Fitting a nanobody to a charged and greasy site on an oxidoreductase

This site on an oxidoreductase from Actinacidiphila poses two chemical problems at once. Part of it is aromatic and aliphatic, and part carries arginine and lysine side chains, so a binder faces both nonpolar surface and positive charge. All structures and binding effects described here come from computation rather than experiment.

The target sequence is: MTILTPDLRALIESGPLTHLSTVNPDGSPQSTLIWIGLDGDDIVSAHMMLRQKVRNVQREPRVVLTFTAPATPGAMLAPYAFLHAKATVEEGGARDLLTRLGKVYVAPDYEFPLPPGEGYLLRYAVERVGGVGPWAPPM

The starting nanobody is: EVQLVESGGGLVQAGGSLRLSCVASGIDLFLDLLAWYRQPPGNERDWVATIFATRIDYADSVKGRFTVSRDNAKNTLYLQMNSLEPEDTATYYCWDDDDRIWGQGTLVTVSS

Structure prediction before any mutation:
Amino acid sequence: MTILTPDLRALIESGPLTHLSTVNPDGSPQSTLIWIGLDGDDIVSAHMMLRQKVRNVQREPRVVLTFTAPATPGAMLAPYAFLHAKATVEEGGARDLLTRLGKVYVAPDYEFPLPPGEGYLLRYAVERVGGVGPWAPPM
Amino acid sequence: EVQLVESGGGLVQAGGSLRLSCVASGIDLFLDLLAWYRQPPGNERDWVATIFATRIDYADSVKGRFTVSRDNAKNTLYLQMNSLEPEDTATYYCWDDDDRIWGQGTLVTVSS
């Protein structure tokens, strides 16, 4: 089943600034800004340091990704997406992903300034999609 | 472990310049949202500037006089302050938005 529609895939590939919501040890939410890409039917992000968001995912894999699409001139609301997902942390692939995403988010010839280390790749298996736009279920 | 250590503060005459440094350990300097704030004596902390990837935003009060930059190799965030005014007197803090961590601050005093 292809939960990521073509319109949603196109939005994800366009380099939207994405909020990742995770759950802290005390049950409170954490929201951080991330870059995302696609790997097949999964969304992926990469992080070079073991930050709280990575530790949160290791403990509680249920997360939400949110991002917006550009507003159409004259529209009252920009389209947006909510993605409910299960996240996992993988070793390997983070450096290659950041190199690729730097070219999407910054510029086609951008060379991402990678620090030492293998980093962490987060993989998001999307379970539900909502929001406003062609990716949202009918009302 | 995340640590933010500011340095470079001091006493400077009005019209002068200073460069502040924030050495940021355990942070993705490019990918994480970082900011400069300042706290004038007896006042609340005021936002100065935010940096995330290639985007930098400044408070209106410092725009054109202050510049944020970073050196990823040294894991250091900089605040170049030019045309300093007595109103710029404050303790300056580096801020990590992801984990909501402050540095210890560095004092800047601008004399008339």

Residues are numbered sequentially along each chain, not by an antibody scheme. In the starting model, the binder's CDR1 loop places Phe30 and Leu31 against the target's Trp35 and Phe112, while Phe52 in CDR2 rests on the target's Leu17 and Leu33. The binder's Asp32, Asp96, Asp98 and Asp99 all form salt bridges with the target's Arg51. Each round alters the reference, meaning the best design so far, and is compared with it. Substitutions always refer to the binder.

The first round, F30N, gives a large predicted loss. The binder's Phe30 lies against the target's Trp35, Tyr110 and Phe112, whereas asparagine keeps only Phe112 of these and picks up Pro113. A small polar amide is probably a poor partner for this aromatic patch, and added contact between the binder's Asp98 and the target's Arg51 does not compensate. The starting design remains the reference.

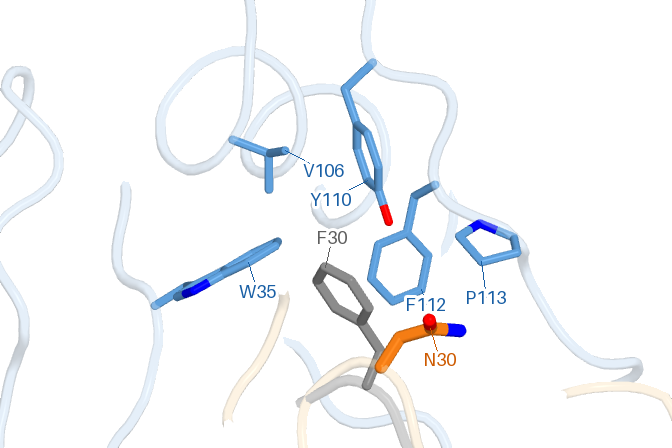
F30N near the target's Trp35, Tyr110, Phe112 and Pro113, with the old side chain gray, the new one orange and target residues blue. In every panel, a dashed line is a polar contact in that particular model; the text counts only contacts that most of the models share.

With D28Q+F30V+L31Y, predicted binding is reduced. Tyr31 keeps leucine's partners, adds the target's Ile34 and His47, and hydrogen bonds to the backbone of its Trp35. However, Val30 does not reach Trp35, and Gln28 abandons the target's Met48 and Met49 for Phe112, giving up a hydrogen bond to the Met48 backbone. These losses may outweigh what tyrosine adds, though the three effects cannot be separated.

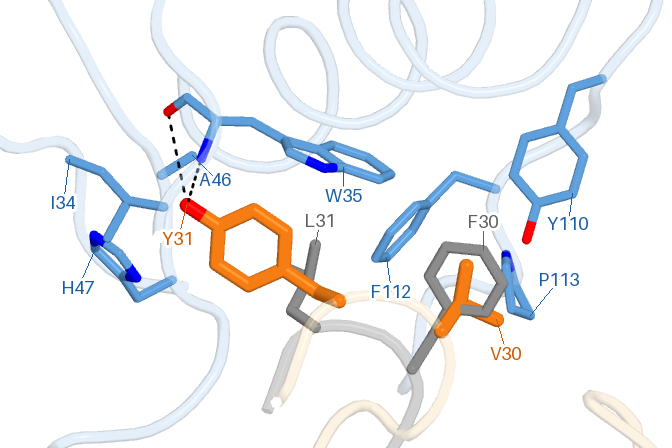
L31Y and F30V beside the target's Ile34, Trp35, His47, Tyr110 and Phe112.

D28T+F30Y+F52M+D99N is predicted to diminish binding sharply. The model cannot place this variant reliably, so there are no new contacts to read. The substitutions remove the charges from the binder's Asp28 and Asp99, the latter a partner of the target's Arg51, and alter both phenylalanines that cover nonpolar surface. Any of these could contribute.

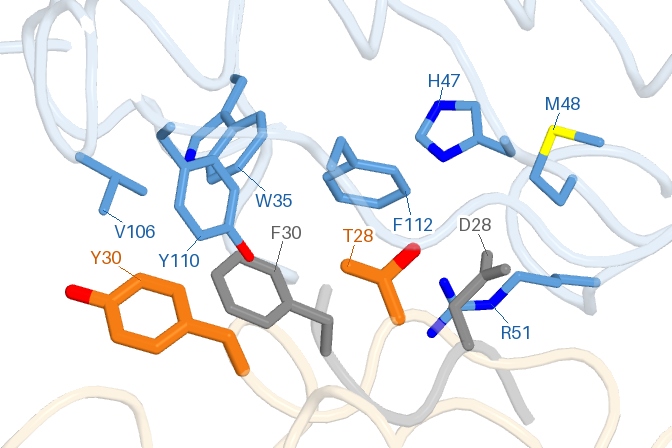
F30Y and D28T with the target's Trp35, Met48, Tyr110 and Phe112.

G26Y is expected to reduce affinity. The binder's Gly26 only grazes the target's Met49 and Arg51. Tyrosine does settle against Met49, and the neighboring Ile27 reaches the target's Pro115, but the binder's Leu31 and Thr54 lose their respective contacts with the target's Leu98 and Val106. Bulk at this edge seems to shift the nanobody, buying local contact at a cost elsewhere.

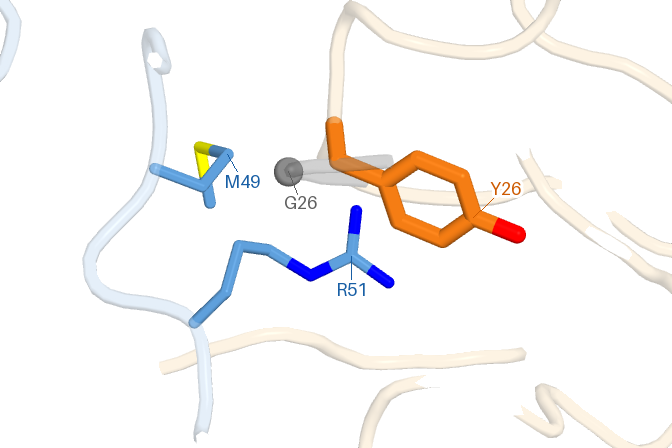
G26Y near the target's Met49 and Arg51, with the old binder laid onto the new pose.

F52W+D98E+D99E brings a predicted gain. The larger ring of Trp52 keeps the target's Leu17 and Leu33 and extends to its Trp35. Each glutamate retains the negative charge while reaching one carbon farther. Glu98 keeps its salt bridges to the target's Arg51 and Lys53 and adds hydrogen bonds to the backbone of Gln52 and Lys53. Glu99 trades a hydrogen bond with the target's Gln30 for one to the Gln52 backbone, and pairs with the target's Arg55 as well as Arg51. The binder's Asp32 also gains a salt bridge to Lys53. No single substitution can yet take the credit, and all three enter the new reference.

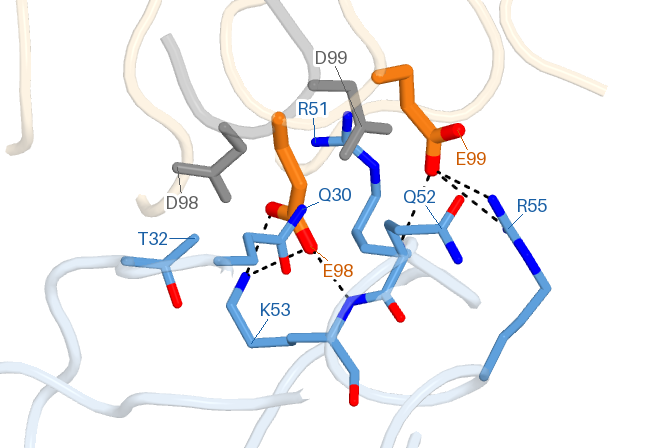
D98E and D99E among the target's Gln30, Arg51, Gln52, Lys53 and Arg55.

For L31M+T54V+R55H+E98L, the predicted loss is large, and no dependable complex emerges. The most suspect change is at the binder's position 98, since leucine can make neither the salt bridges nor the side-chain hydrogen bonds of glutamate. This is only an inference, because Leu31 and Thr54, both in contact with the target, change too, as does the binder's Arg55, which had no steady partner.

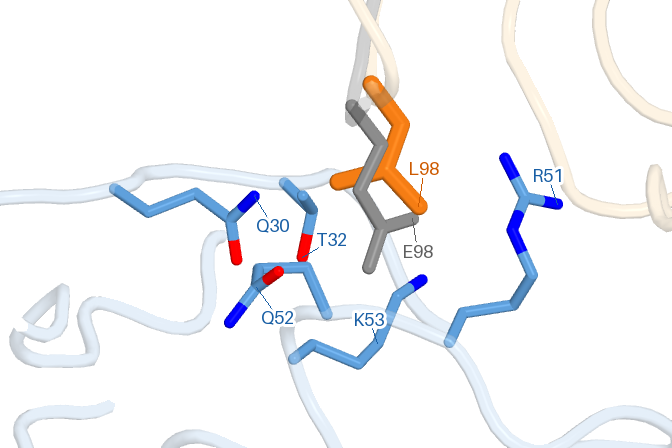
E98L beside the target's Gln30, Arg51, Gln52 and Lys53.

The variant D28Y+F30L+W52Y+T54P is predicted to bind far more weakly. Tyr28 leaves the target's Met48 and Met49 for Phe112, Pro115 and the backbone of Pro113. Leu30 retains only Phe112 from the aromatic patch, and neither Tyr52 nor Pro54 holds a steady contact. The binder's Leu31, Asp32 and Asn72 each lose a partner too. Much of the nonpolar interface has come apart, which plausibly explains the result.

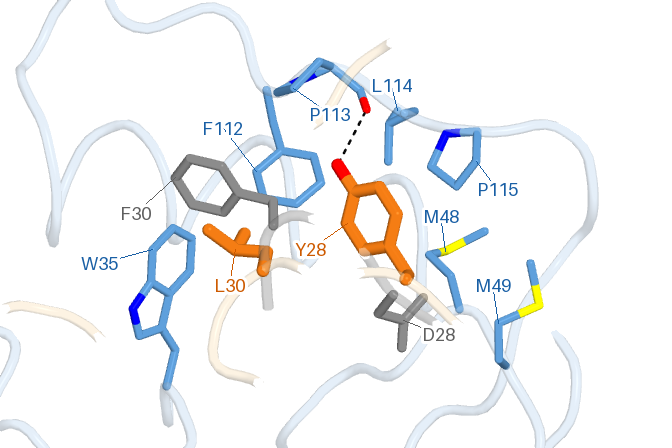
D28Y and F30L with the target's Trp35, Met48, Met49, Phe112 and Pro115.

G26Y+D32W+E98N is expected to reduce affinity greatly, and its position on the target is uncertain. The binder's Asp32 and Glu98 each paired with both Arg51 and Lys53 of the target, and both are now neutral. Losing two acids beside these cations is a likely cause, although Tyr26 was already unfavorable by itself.

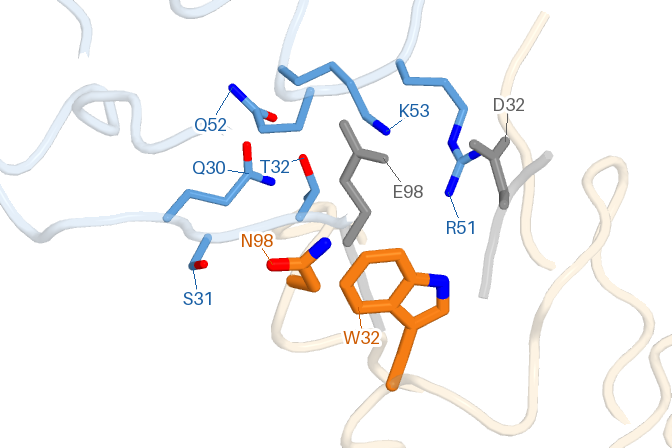
E98N and D32W near the target's Arg51, Gln52 and Lys53.

E98R alone produces a large predicted loss, again without a trustworthy model of the complex. It puts a positive side chain where glutamate paired with the target's Arg51 and Lys53. Attraction presumably becomes repulsion, though arginine's greater size could also matter.

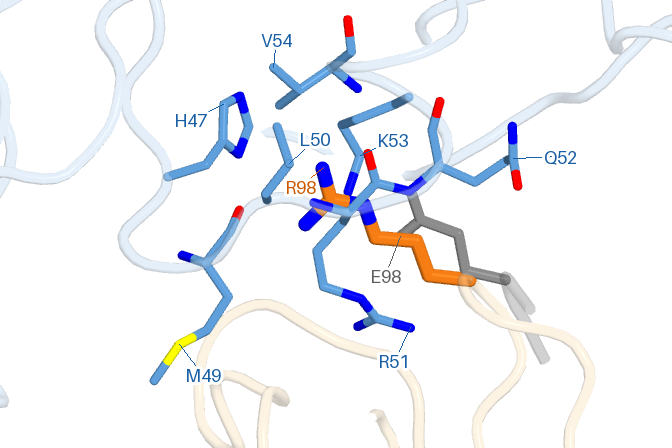
E98R near the target's Arg51, Gln52 and Lys53, with the variant laid onto the earlier design's pose.

Predicted binding is also much reduced by E98M, for which no settled arrangement is found. Methionine is flexible and roughly as long as glutamate, but has no charge and hydrogen bonds poorly. Read alongside E98R, this suggests that the binder's position 98 needs its carboxylate, and that merely filling the space or avoiding repulsion is not enough.

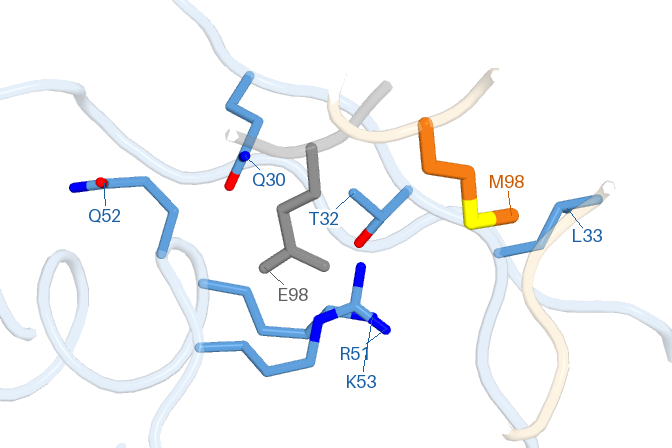
E98M with the target's Gln30, Thr32, Arg51, Gln52 and Lys53.

I27V+F30R+E99D is predicted to diminish binding severely, leaving no reliable contacts to inspect. Arg30 would bring a charge into the target's aromatic patch, where polar asparagine already fared badly. Asp99 shortens the acid that reached the target's Arg55, and Val27 trims a side chain lying near its Arg51. Position 30 is a reasonable suspect, but it is not isolated here.

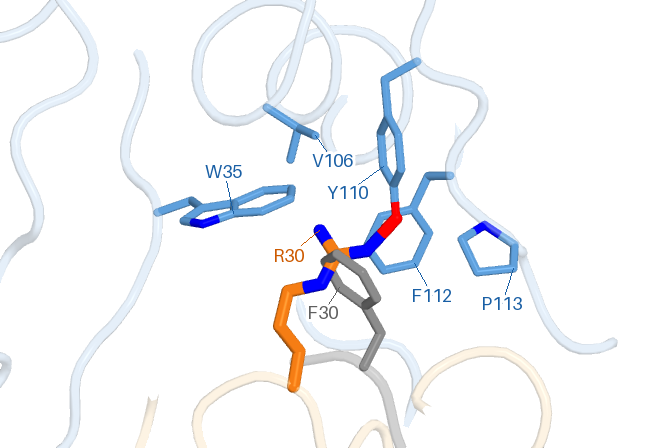
F30R beside the target's Trp35, Val106, Tyr110 and Phe112.

A large predicted loss follows G26R+D96G+E99D. Gly96 gives up the salt bridge to the target's Arg51. Asp99 still pairs with Arg51 but no longer reaches the target's Arg55 or Gln52. The binder's Asp32 loses its bridge to Lys53, and its Asp28 loses packing against Met48. Arg26 makes a backbone hydrogen bond to Arg51, but also brings positive charge to an already positive region. A thinner network of ion pairs is the likely explanation.

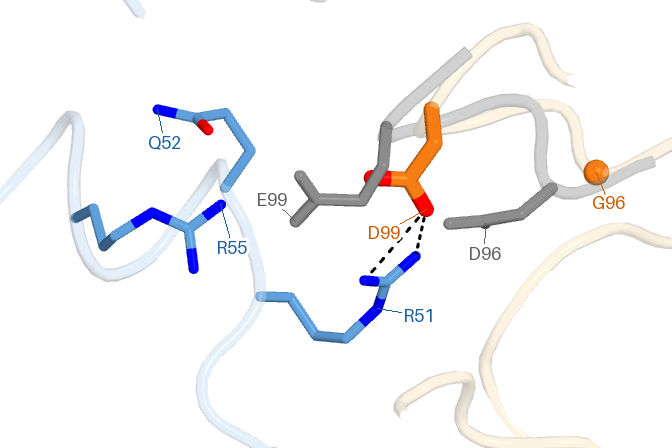
E99D and D96G with the target's Arg51, Gln52 and Arg55.

E98D is predicted to boost binding. Aspartate keeps the salt bridge to the target's Lys53, the backbone hydrogen bond to its Gln30, and the hydrogen bonds to the backbone of Gln52 and Lys53. It loses the Arg51 salt bridge and packing against the target's Thr32 and Lys53, so the contacts do not explain the gain. Perhaps the shorter acid holds the same backbone bonds with less strain. This reversal suggests that the earlier gain came from Trp52, Glu99 or both. Asp98 is carried into the reference.

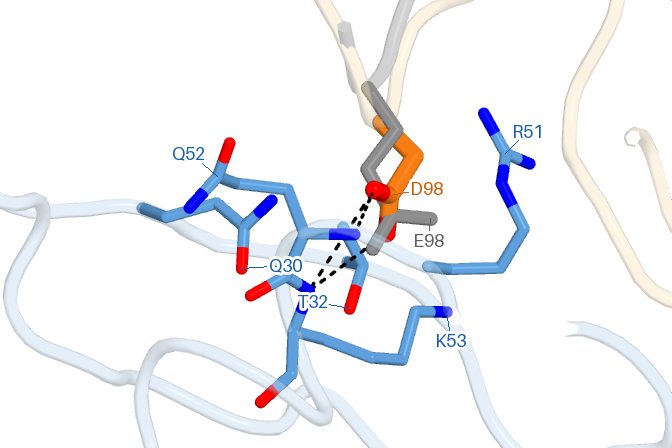
E98D among the target's Gln30, Thr32, Arg51, Gln52 and Lys53.

I27V+F30V+A53S+T54V is expected to enhance affinity. Ser53 keeps alanine's contact with the target's Trp35 and adds a hydrogen bond to it. Val30 stays against Trp35 and Phe112, exchanging the target's Val106, which Phe30 touches in this reference, for Pro113. Val54 meets Val106 as threonine did, now with a wholly nonpolar side chain, while Val27 remains peripheral. The credit cannot be divided, and all four join the reference. Each of these valines appeared earlier in a losing combination, so a failed group does not condemn every member.

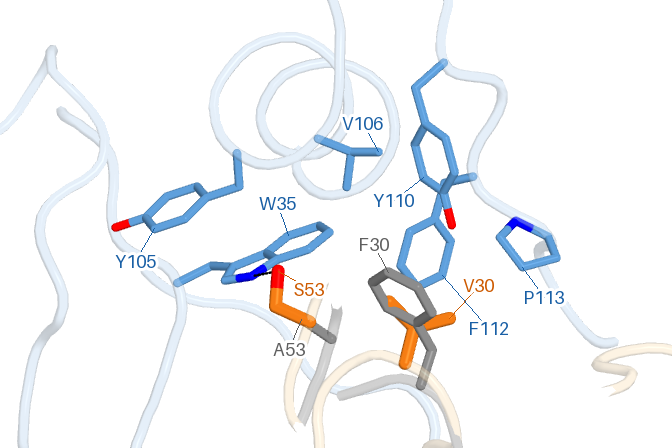
F30V and A53S beside the target's Trp35, Val106, Phe112 and Pro113.

With V27E+D28F+D32T+R55W, the nanobody is predicted to bind much more weakly. Glu27 gains a salt bridge to the target's Arg51, but Thr32 gives one up. Phe28 leaves the target's Met48 and Met49, with their backbone hydrogen bonds, for Pro113 and Pro115. The binder's Trp55 loses the contact arginine now makes with the target's Leu17. Its Val30 also parts from the target's Trp35, and its Leu31 from Leu98, which suggests that CDR1 has been displaced.

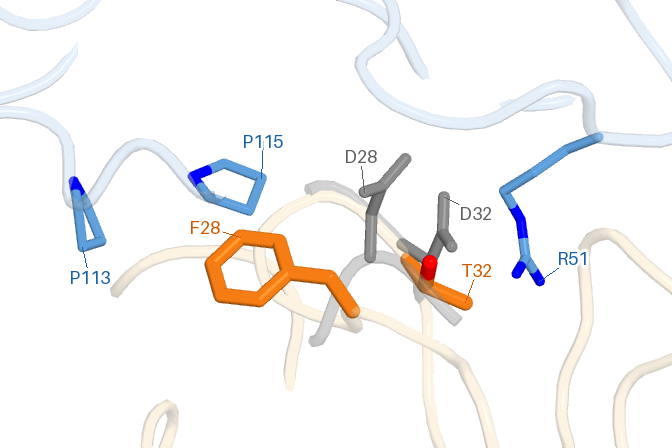
D28F and D32T near the target's Arg51, Pro113 and Pro115, with the old binder laid onto the new pose.

E99L gives a large predicted loss and no credible placement of the nanobody. The binder's Glu99 bridges the target's Arg51 and Arg55 and hydrogen bonds to the Gln52 backbone. Leucine's side chain can do none of this, so position 99 also appears to need an acid. The reference stands.

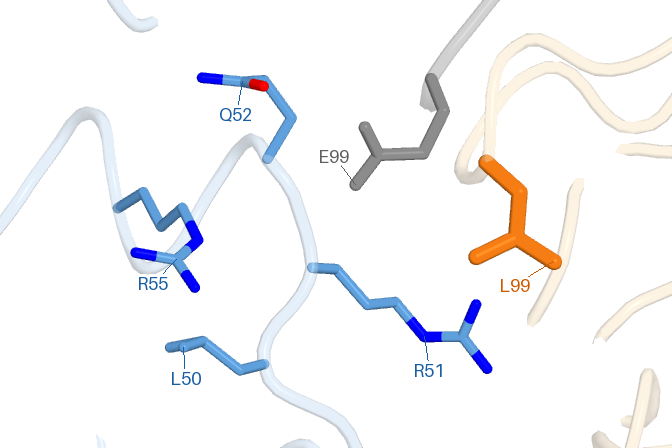
E99L with the target's Leu50, Arg51, Gln52 and Arg55.

The best design overall therefore carries I27V+F30V+F52W+A53S+T54V+D99E relative to the start. Its predicted binding is greatly improved, and its interface is modelled with confidence.

Its sequence is: EVQLVESGGGLVQAGGSLRLSCVASGVDLVLDLLAWYRQPPGNERDWVATIWSVRIDYADSVKGRFTVSRDNAKNTLYLQMNSLEPEDTATYYCWDDDERIWGQGTLVTVSS

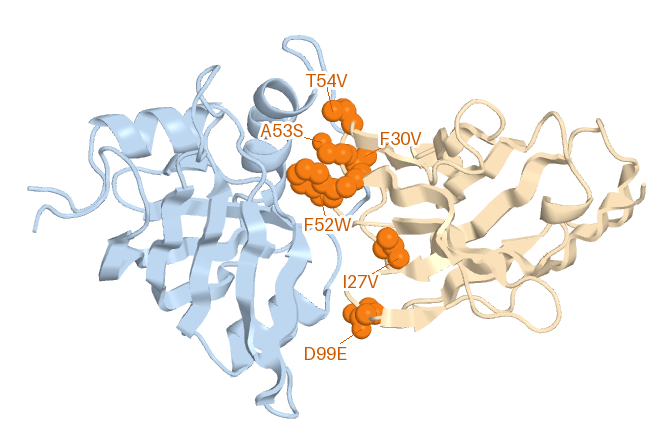
The whole final complex, with the target pale blue, the binder pale orange and side chains that differ from the start shown as orange spheres.

The predictions favor a binder that meets the target's Arg51, Lys53 and Arg55 with a cluster of acids. The evidence is clearest at binder positions 98 and 99, where single substitutions that remove the negative charge bring large predicted losses. Aspartate is preferred at 98, and glutamate at 99 has the reach to span both arginines. The binder's Asp32 and Asp96 complete the cluster, and its Asp28 holds the backbone of the target's Met48 and Met49, although these three were changed only in combinations.

Around the target's Trp35, the predictions favor mostly nonpolar side chains: valine or phenylalanine at binder position 30, leucine at 31 and tryptophan at 52. Ser53 offers Trp35 a hydrogen bond, and Val54 covers the target's Val106. They argue against neutral or positive residues in the acidic cluster, polar ones at 30, and bulk at 26 or 28, where new contacts tend to come at the expense of those that seat CDR1.